# Mutating a minibinder against a DUF1016 protein

The starting design was an 81-residue helical minibinder set against a DUF1016 N-terminal domain-containing protein from Bacteroidales.

Target sequence: MKEPGKKYNDEDNMLVNDLRSIVSKARSKAFAAVNYSLVERNWRIGQRIVEQEQNGASRAEYGKHVIEVASAALTEEFGKGFSKTNIKSYRRFYNFFRI

Starting binder sequence: SEEEKLKKRLKKILKKFLEEAEDPDTAPEVVGVGAVEYFKQIGDEESVKKGKAIADDPKVKLSPALRQKFIKELKKAIKAL

Backbone model:
Amino acid sequence: MKEPGKKYNDEDNMLVNDLRSIVSKARSKAFAAVNYSLVERNWRIGQRIVEQEQNGASRAEYGKHVIEVASAALTEEFGKGFSKTNIKSYRRFYNFFRI
Amino acid sequence: SEEEKLKKRLKKILKKFLEEAEDPDTAPEVVGVGAVEYFKQIGDEESVKKGKAIADDPKVKLSPALRQKFIKELKKAIKAL
């Protein structure tokens, strides 16, 4: 029995489900690429801080200020998220999760 | 390409998070740091707060609930990449 209104037949339902799946999968993949890439970004920031501190051992006067320079420069260009506290956190993150 | 390199590195990092979260011998601080970095990127402020407490205070234990949530989320994220 066909109800009055906006009922779809079986062929239309299969089409709609397939199209929904196509759109949903694309949106899930785009979400993953955008949102998880900042994990990698923060890890790379931490890596670069550690590298600078290690190389600065032969230039001791520079190693003490690496966190301050990184925080100031990144905050000026990119805004929030690069406080000295955050930069230190990214350094700890890298040190714990070396790959 | 640089994009492929970034994606491989990201996947390796997430797999390392999973390895540490699944290992009962991993120090809670390590898992807490991983949880903070992961959950802040998906906007889960409650889990970030719990992870930060674990990472910053050696007296705070890693609850089984947070551990299993983190494991579940990591497997989902790795599969999506």
């Amino acid at each position: 029995m066909k109800e009055p209104g906006k009922k779809y037949n079986d062929e239309d339902n299969m089409l709609v489900n397939d199209l929904r799946s196509i759109v949903s999968k694309a949106r899930s993949k785009a979400f993953a690429a955008v949102n998880y890439s900042l994990v990698e970004r923060n890890w790379r920031i931490g890596q670069r801080i550690v590298e600078q501190e290690q190389n600065g051992a032969s230039r001791a006067e520079y190693g003490k200020h690496v966190i301050e320079v990184a925080s100031a420069a990144l905050t000026e260009e990119f805004g929030k998220g690069f406080s000295k506290t955050n930069i230190k956190s990214y350094r700890r993150f890298y040190n714990f999760f070396r790959i | 390409s640089e994009e492929e390199k970034l994606k491989k590195r990201l996947k390796k990092i997430l797999k390392k998070f999973l390895e540490e979260a699944e290992d009962p011998d991993t120090a809670p601080e390590v898992v807490g740091v991983g949880a903070v970095e992961y959950f802040k990127q998906i906007g889960d402020e409650e889990s970030v707060k719990k992870g930060k407490a674990i990472a910053d205070d050696p007296k705070v234990k890693l609850s089984p609930a947070l551990r299993q949530k983190f494991i579940k989320e990591l497997k989902k994220a790795i599969k999506a990449l």

The binder's first two helices formed most of the interface. Along helix 1, Arg9, Leu10 and Ile13 lay against the target surface around Val39, Glu40 and Trp43, while Phe17 reached the target's Phe93 and Phe97. Along helix 2, Val30 and Val33 covered target Phe96 and Phe97, Glu37 hydrogen-bonded to target Asn42, and Tyr38 met target Tyr36. Binder Glu29 and Asp56 formed salt bridges with target Arg92.

All structures here were predicted, and the changes in binding were computed from them rather than measured. Each candidate carried mutations in the binder, made on the current lead, the best design up to that point.

## R9E and E29K

The candidate combining R9E and E29K ranked far lower than the starting design. Binder Arg9 had paired with target Glu40, and binder Glu29 with target Arg92. Reversing both charges plausibly turned attraction into repulsion, but the candidate could not be placed reliably, so its contacts were unknown.

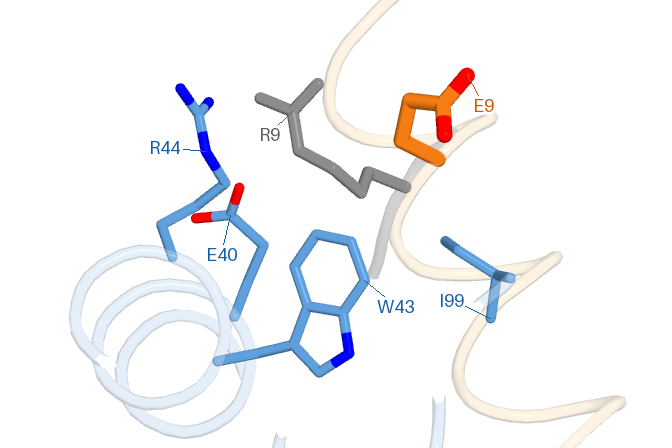
R9E overlaid on the earlier design's pose, with the old side chain gray, the new one orange, and target Glu40, Trp43, Arg44 and Ile99 blue. Dashes in these pictures mark polar contacts in a single prediction; the description keeps to bonds found in a majority of the models.

## F17L and E37D

Together, F17L and E37D were predicted to destabilize the complex greatly. Binder Phe17 had rested against target Val39, Phe93 and Phe97, while binder Glu37 reached target Asn42, Tyr90 and Phe93. Smaller side chains may have loosened both patches, though no dependable structure emerged to show this.

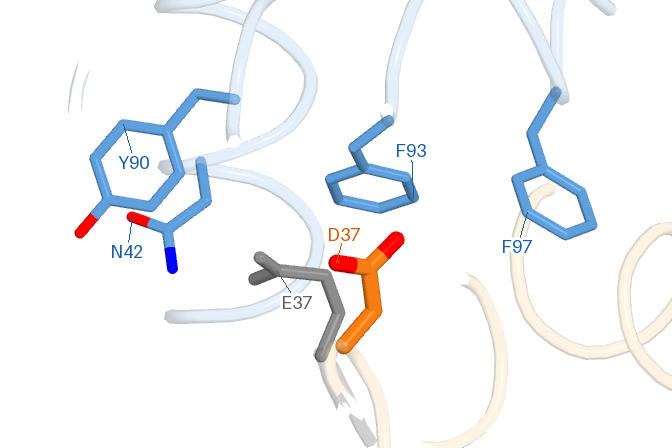
E37D superimposed on the earlier design's pose, near target Asn42, Tyr90, Phe93 and Phe97.

## L6I

L6I ranked higher and became the current lead. Leucine and isoleucine both leaned on target Glu40, so the contacts did not explain the gain. Branching closer to the backbone may simply have fitted this spot on helix 1 better.

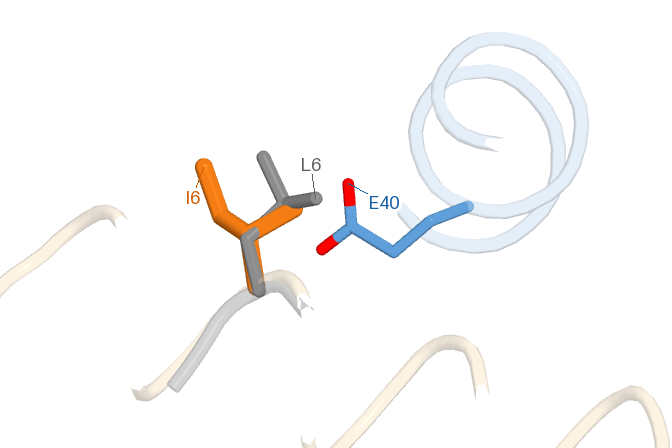
L6I beside target Glu40.

## V30I and Y38L

Adding V30I and Y38L was predicted to stabilize the complex, and both were carried forward. Binder Ile30 offered a larger hydrophobic side chain to the same target rings, Phe96 and Phe97. Binder Leu38 stayed against target Tyr36 but gave up the tyrosine's hydrogen bond, and binder Ile42 lost contact with target Phe31. That bond appeared dispensable, although neither mutation could be credited separately.

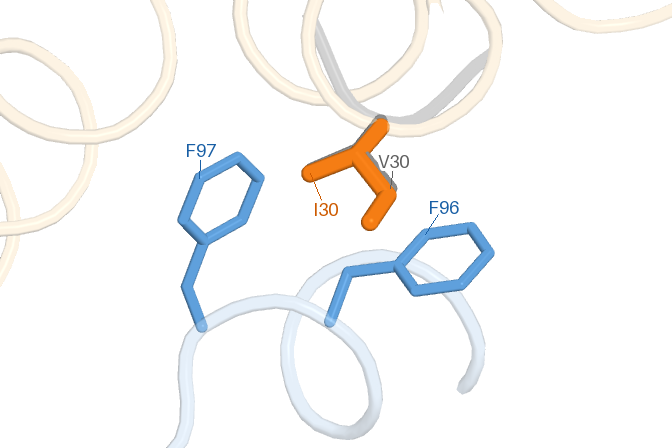
V30I against target Phe96 and Phe97.

## I30L and I42F

With I30L and I42F, the candidate ranked worse than the current lead. Binder position 30 still touched target Phe96 and Phe97, and position 42 still touched target Tyr36, but binder Leu38 lost its hold on that tyrosine. The bulky new ring may have displaced it, or leucine may have fitted position 30 less well.

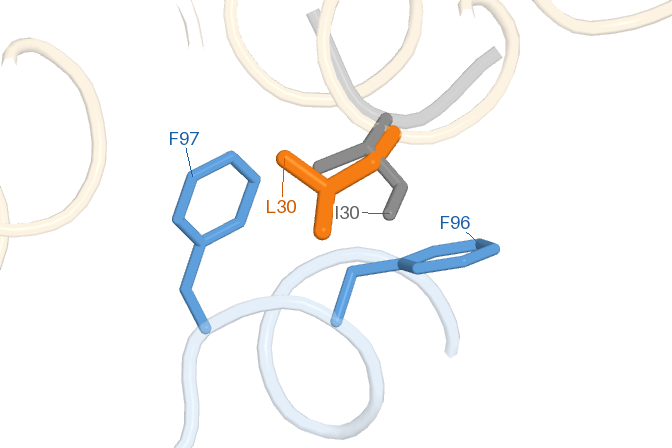
I30L next to target Phe96 and Phe97.

## F17A and L38M

The pairing of F17A and L38M left the ranking about the same and was not kept. Even alanine at binder position 17 retained contact with target Phe97, and binder Met38 took over against target Tyr36, while binder Ile13 parted from target Phe93. A large ring at position 17 seemed unnecessary in this setting.

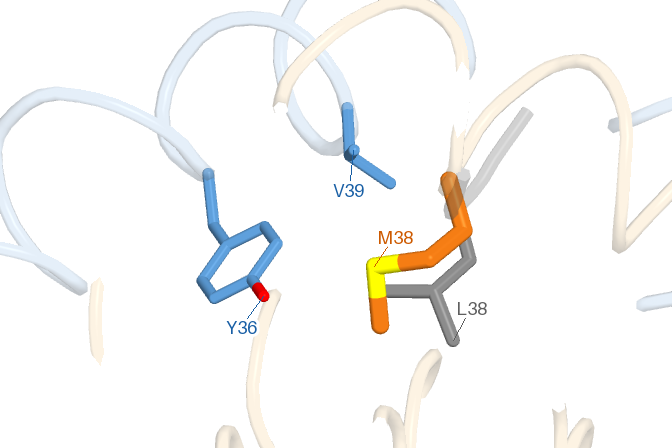
L38M near target Tyr36 and Val39.

## F17M and E20K

F17M with E20K ranked better, making this candidate the current lead. In the preceding lead, binder Phe17 had touched only target Phe97; the flexible methionine reached target Phe93 as well. Binder Lys20 lay along target Phe97, as the glutamate had. Elsewhere, binder Ile13 lost target Phe93, and binder Gln41 lost target Asn35 and Val39. Methionine may have settled better between the rings, but the charge reversal could also have contributed.

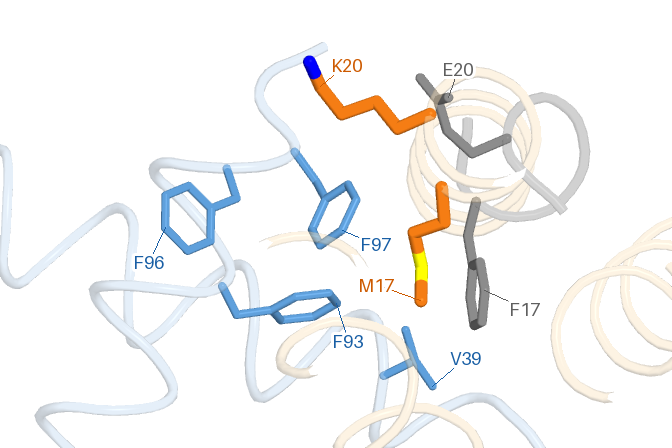
F17M and E20K among target Val39, Phe93, Phe96 and Phe97.

## E29K

On its own, E29K ranked about level with the current lead, which stayed in place. Binder Lys29 kept the contact with target Phe96, but the salt bridge to target Arg92 gave way to neighbouring positive charges. This tolerance pointed to R9E as the likelier cause of the earlier large drop, although the surrounding binder had since changed.

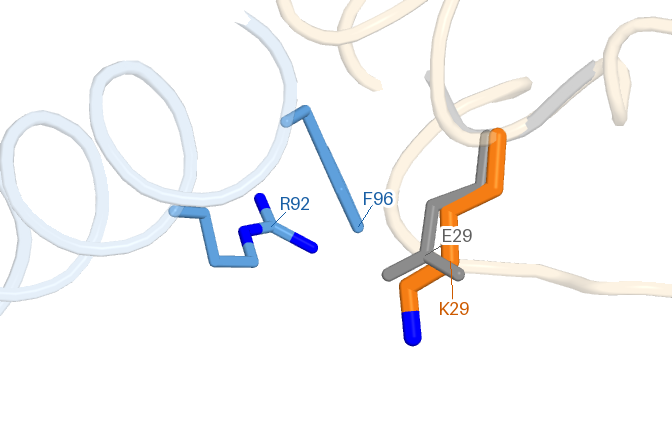
E29K alongside target Arg92 and Phe96.

## I42T

I42T made no appreciable difference to the ranking. Binder Ile42 had no consistent target partner in the current lead, and threonine only grazed target Tyr36, which gained a hydrogen bond from binder Glu73. A position so peripheral could apparently accept a small polar residue.

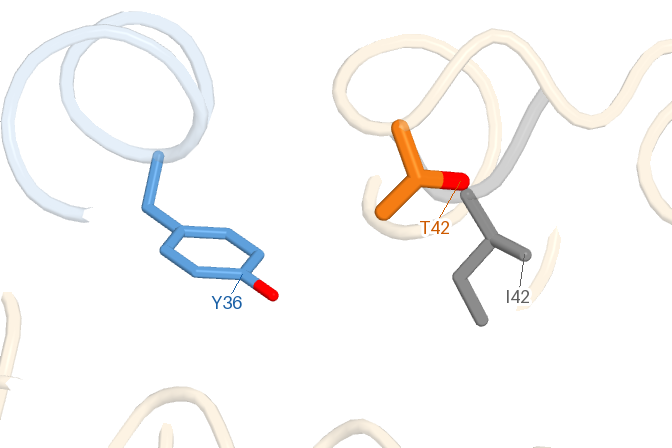
I42T close to target Tyr36.

## V33I

V33I was predicted neither to stabilize nor to destabilize the complex. Like valine, binder Ile33 sat against target Arg92, Phe93 and Phe96, and binder Gln41 regained target Val39. There seemed to be room for a slightly larger side chain, but no reward for it.

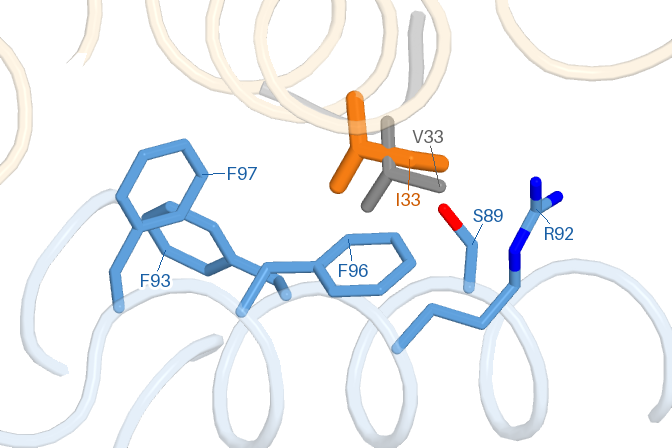
V33I surrounded by target Ser89, Arg92, Phe93, Phe96 and Phe97.

## E37M

The E37M candidate ranked roughly even with the current lead. Methionine gave up the hydrogen bond to target Asn42, kept target Tyr90 and Phe93, and added target Ser89. Binder Ile13 also recovered target Phe93, and binder Gln41 reached target Asn35 and Val39. Broader packing may have offset the missing polar interaction.

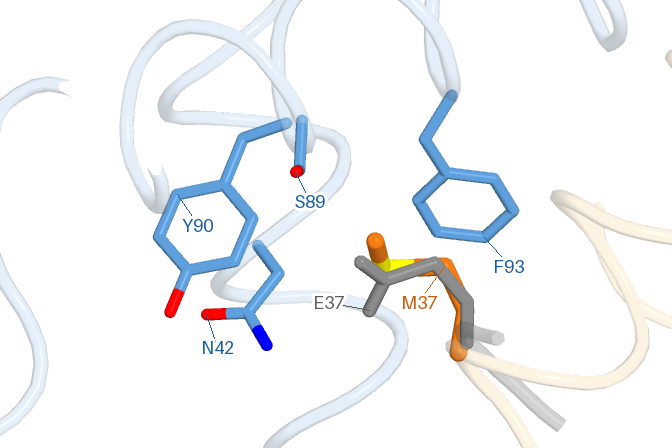
E37M facing target Asn42, Ser89, Tyr90 and Phe93.

## M17F and E37F

Combining M17F and E37F was predicted to destabilize the complex. Binder Phe17 touched target Phe93 and Phe97 just as methionine had. Binder Phe37 replaced the hydrogen bond to target Asn42 with packing, and also met target Ser89, Tyr90 and Phe93. Two rigid rings around target Phe93 may have fitted awkwardly, though the contacts alone did not establish this.

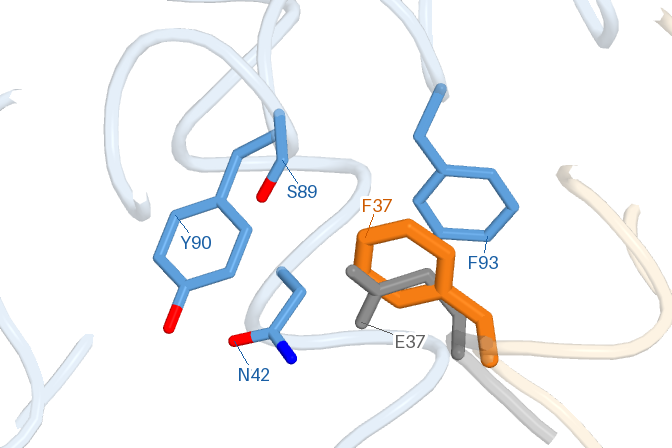
E37F with target Asn42, Ser89, Tyr90 and Phe93.

## I30V and A77S

After I30V and A77S, the ranking was essentially unchanged. Binder Val30 still covered target Phe96 and Phe97, and binder Ser77, on helix 4, stayed against target Tyr36. That tyrosine also gained packing from binder Ile42 and a hydrogen bond from binder Glu73, with no evident net benefit.

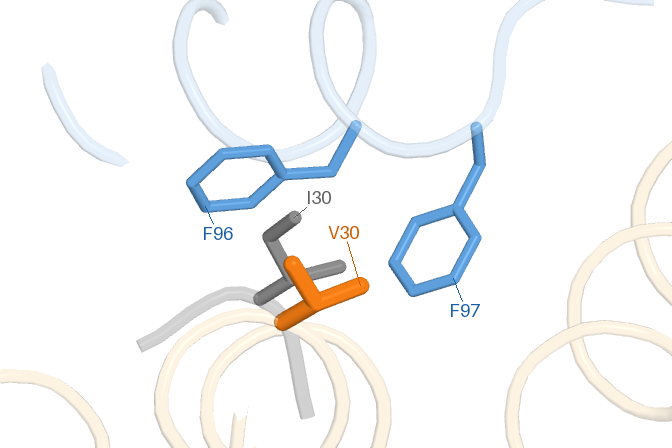
I30V beside target Phe96 and Phe97.

## V33W and A55W

The candidate bearing V33W and A55W ranked lower. Binder Trp33 gained target Ser89 but lost target Phe93. On helix 3, binder position 55 lost its backbone hydrogen bond to target Arg92, and binder Asp56 lost its salt bridge to the same residue. Binder Glu29 and Glu37 also came away from target Phe96 and Tyr90, respectively. One or both tryptophans were probably too bulky for this region.

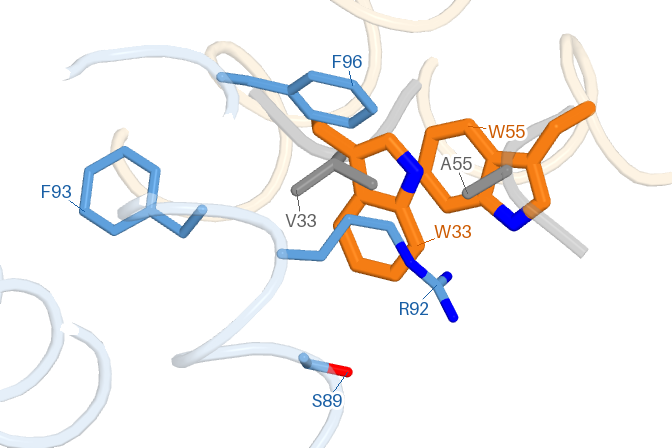
V33W and A55W near target Ser89, Arg92, Phe93 and Phe96.

## I30V and K40T

I30V together with K40T ranked much like the current lead. Valine preserved the contacts with target Phe96 and Phe97. Binder Lys40 had only brushed target Tyr90, so little was probably at stake when threonine found no lasting partner. Meanwhile, binder Glu37 lost its packing against target Tyr90 and gained some against target Val39 and Asn42.

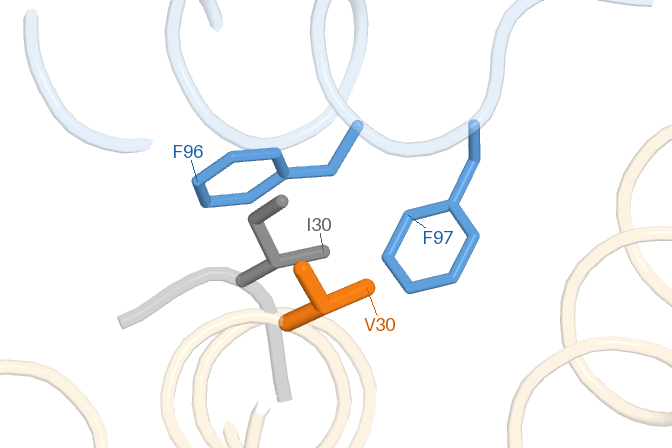
I30V facing the rings of target Phe96 and Phe97.

## I30V and E37Q

No clear change in rank followed I30V and E37Q. Binder Val30 again met target Phe96 and Phe97, while binder Gln37 kept the hydrogen bond to target Asn42 and the packing against target Tyr90 and Phe93. Glutamine offered the same reach as glutamate, suggesting that the negative charge was not needed.

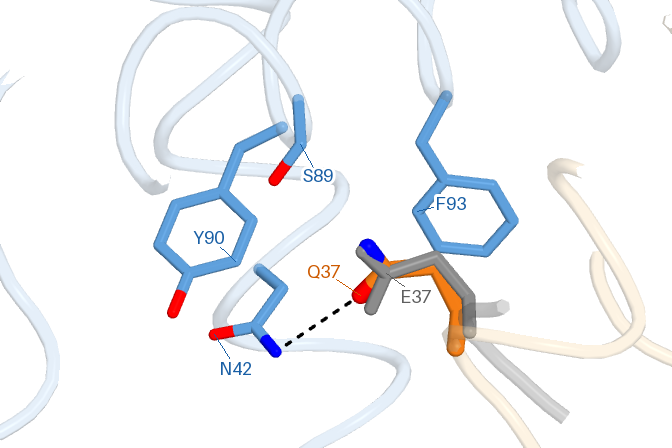
E37Q among target Asn42, Ser89, Tyr90 and Phe93.

## K20L

K20L left the predicted stability about where it was. Leucine rested on target Phe97 as lysine had, and binder Lys16 picked up target Ile99. Either side chain could present a hydrocarbon surface to the ring, so a positive charge at binder position 20 appeared optional.

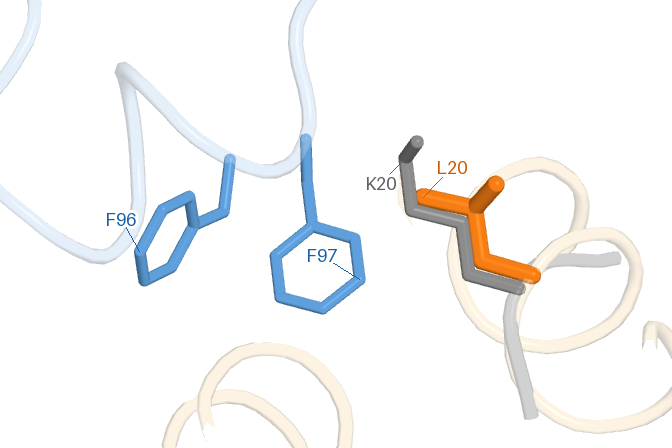
K20L near target Phe96 and Phe97.

## I13V and Q41M

I13V and Q41M produced a candidate that ranked worse. Binder Val13 kept target Trp43 and Ile99 but exchanged target Glu40 for Phe93. Binder Met41 left target Leu38 for target Asn35, Tyr36 and Val39, with a backbone hydrogen bond to the asparagine. Binder Leu10, Glu37 and Leu38 lost target Glu40, Tyr90 and Tyr36, respectively. These losses across both helices may have outweighed the new contacts.

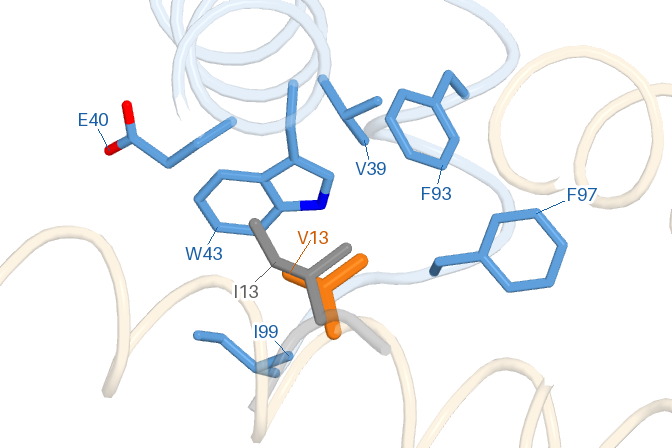
I13V amid target Val39, Glu40, Trp43, Phe93, Phe97 and Ile99.

## E37F and G51A

With E37F and G51A, the candidate ranked on a par with the current lead. Binder Phe37 again traded the hydrogen bond for packing across target Asn42, Ser89, Tyr90 and Phe93, while binder position 51 had no persistent target contact before or after. The earlier decline with E37F may therefore have reflected M17F or the combination of rings, unless G51A compensated here.

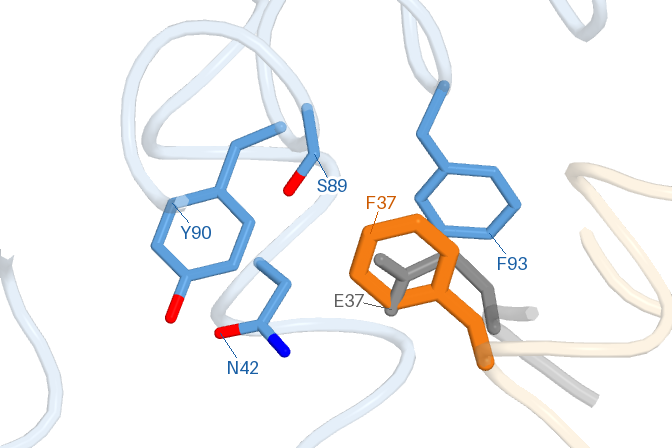
E37F next to target Asn42, Ser89, Tyr90 and Phe93.

## The final design

The best design overall was the lead established by F17M and E20K. It carried L6I, F17M, E20K, V30I and Y38L, ranked far higher than the start, and had a confidently predicted interface.

Final binder sequence: SEEEKIKKRLKKILKKMLEKAEDPDTAPEIVGVGAVELFKQIGDEESVKKGKAIADDPKVKLSPALRQKFIKELKKAIKAL

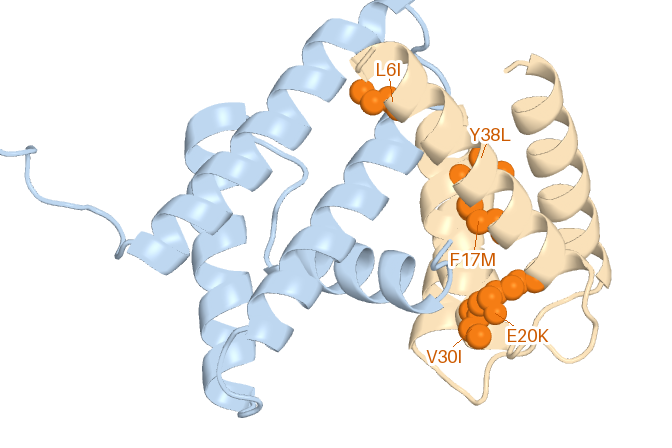
The whole final complex, with the target pale blue, the binder pale orange, and side chains that differ from the start as orange spheres.

## What this target wants from a binder

The predictions favored moderately sized hydrophobic side chains over the target's Phe93, Phe96 and Phe97: methionine at binder position 17, and valine or isoleucine at 30 and 33. Lysine and leucine served about equally at binder position 20. Around target Glu40 and Trp43, the favored binder presented Ile6, Arg9, Leu10 and Ile13, with the arginine forming a salt bridge. Binder Leu38 covered target Tyr36 without a hydrogen bond. Of the retained mutations, only L6I was shown to help by itself.

Some polar contacts were negotiable. Binder position 37 accepted glutamate, glutamine or methionine, all long enough to reach target Tyr90 and Phe93, and in one setting phenylalanine. Binder Glu29 could give up its salt bridge, and the peripheral positions 40 and 42 tolerated threonine.

The disfavored mutations all came in pairs, so the cautions apply to combinations. The predictions argued against reversing the charges at binder positions 9 and 29 together, shortening 17 and 37 to leucine and aspartate, and placing phenylalanine at both. They also disfavored I30L with I42F and I13V with Q41M, each of which separated binder Leu38 from target Tyr36. Near target Arg92, they favored compact residues at binder positions 33 and 55 over paired tryptophans, preserving the backbone hydrogen bond from binder Ala55 and the salt bridge from binder Asp56.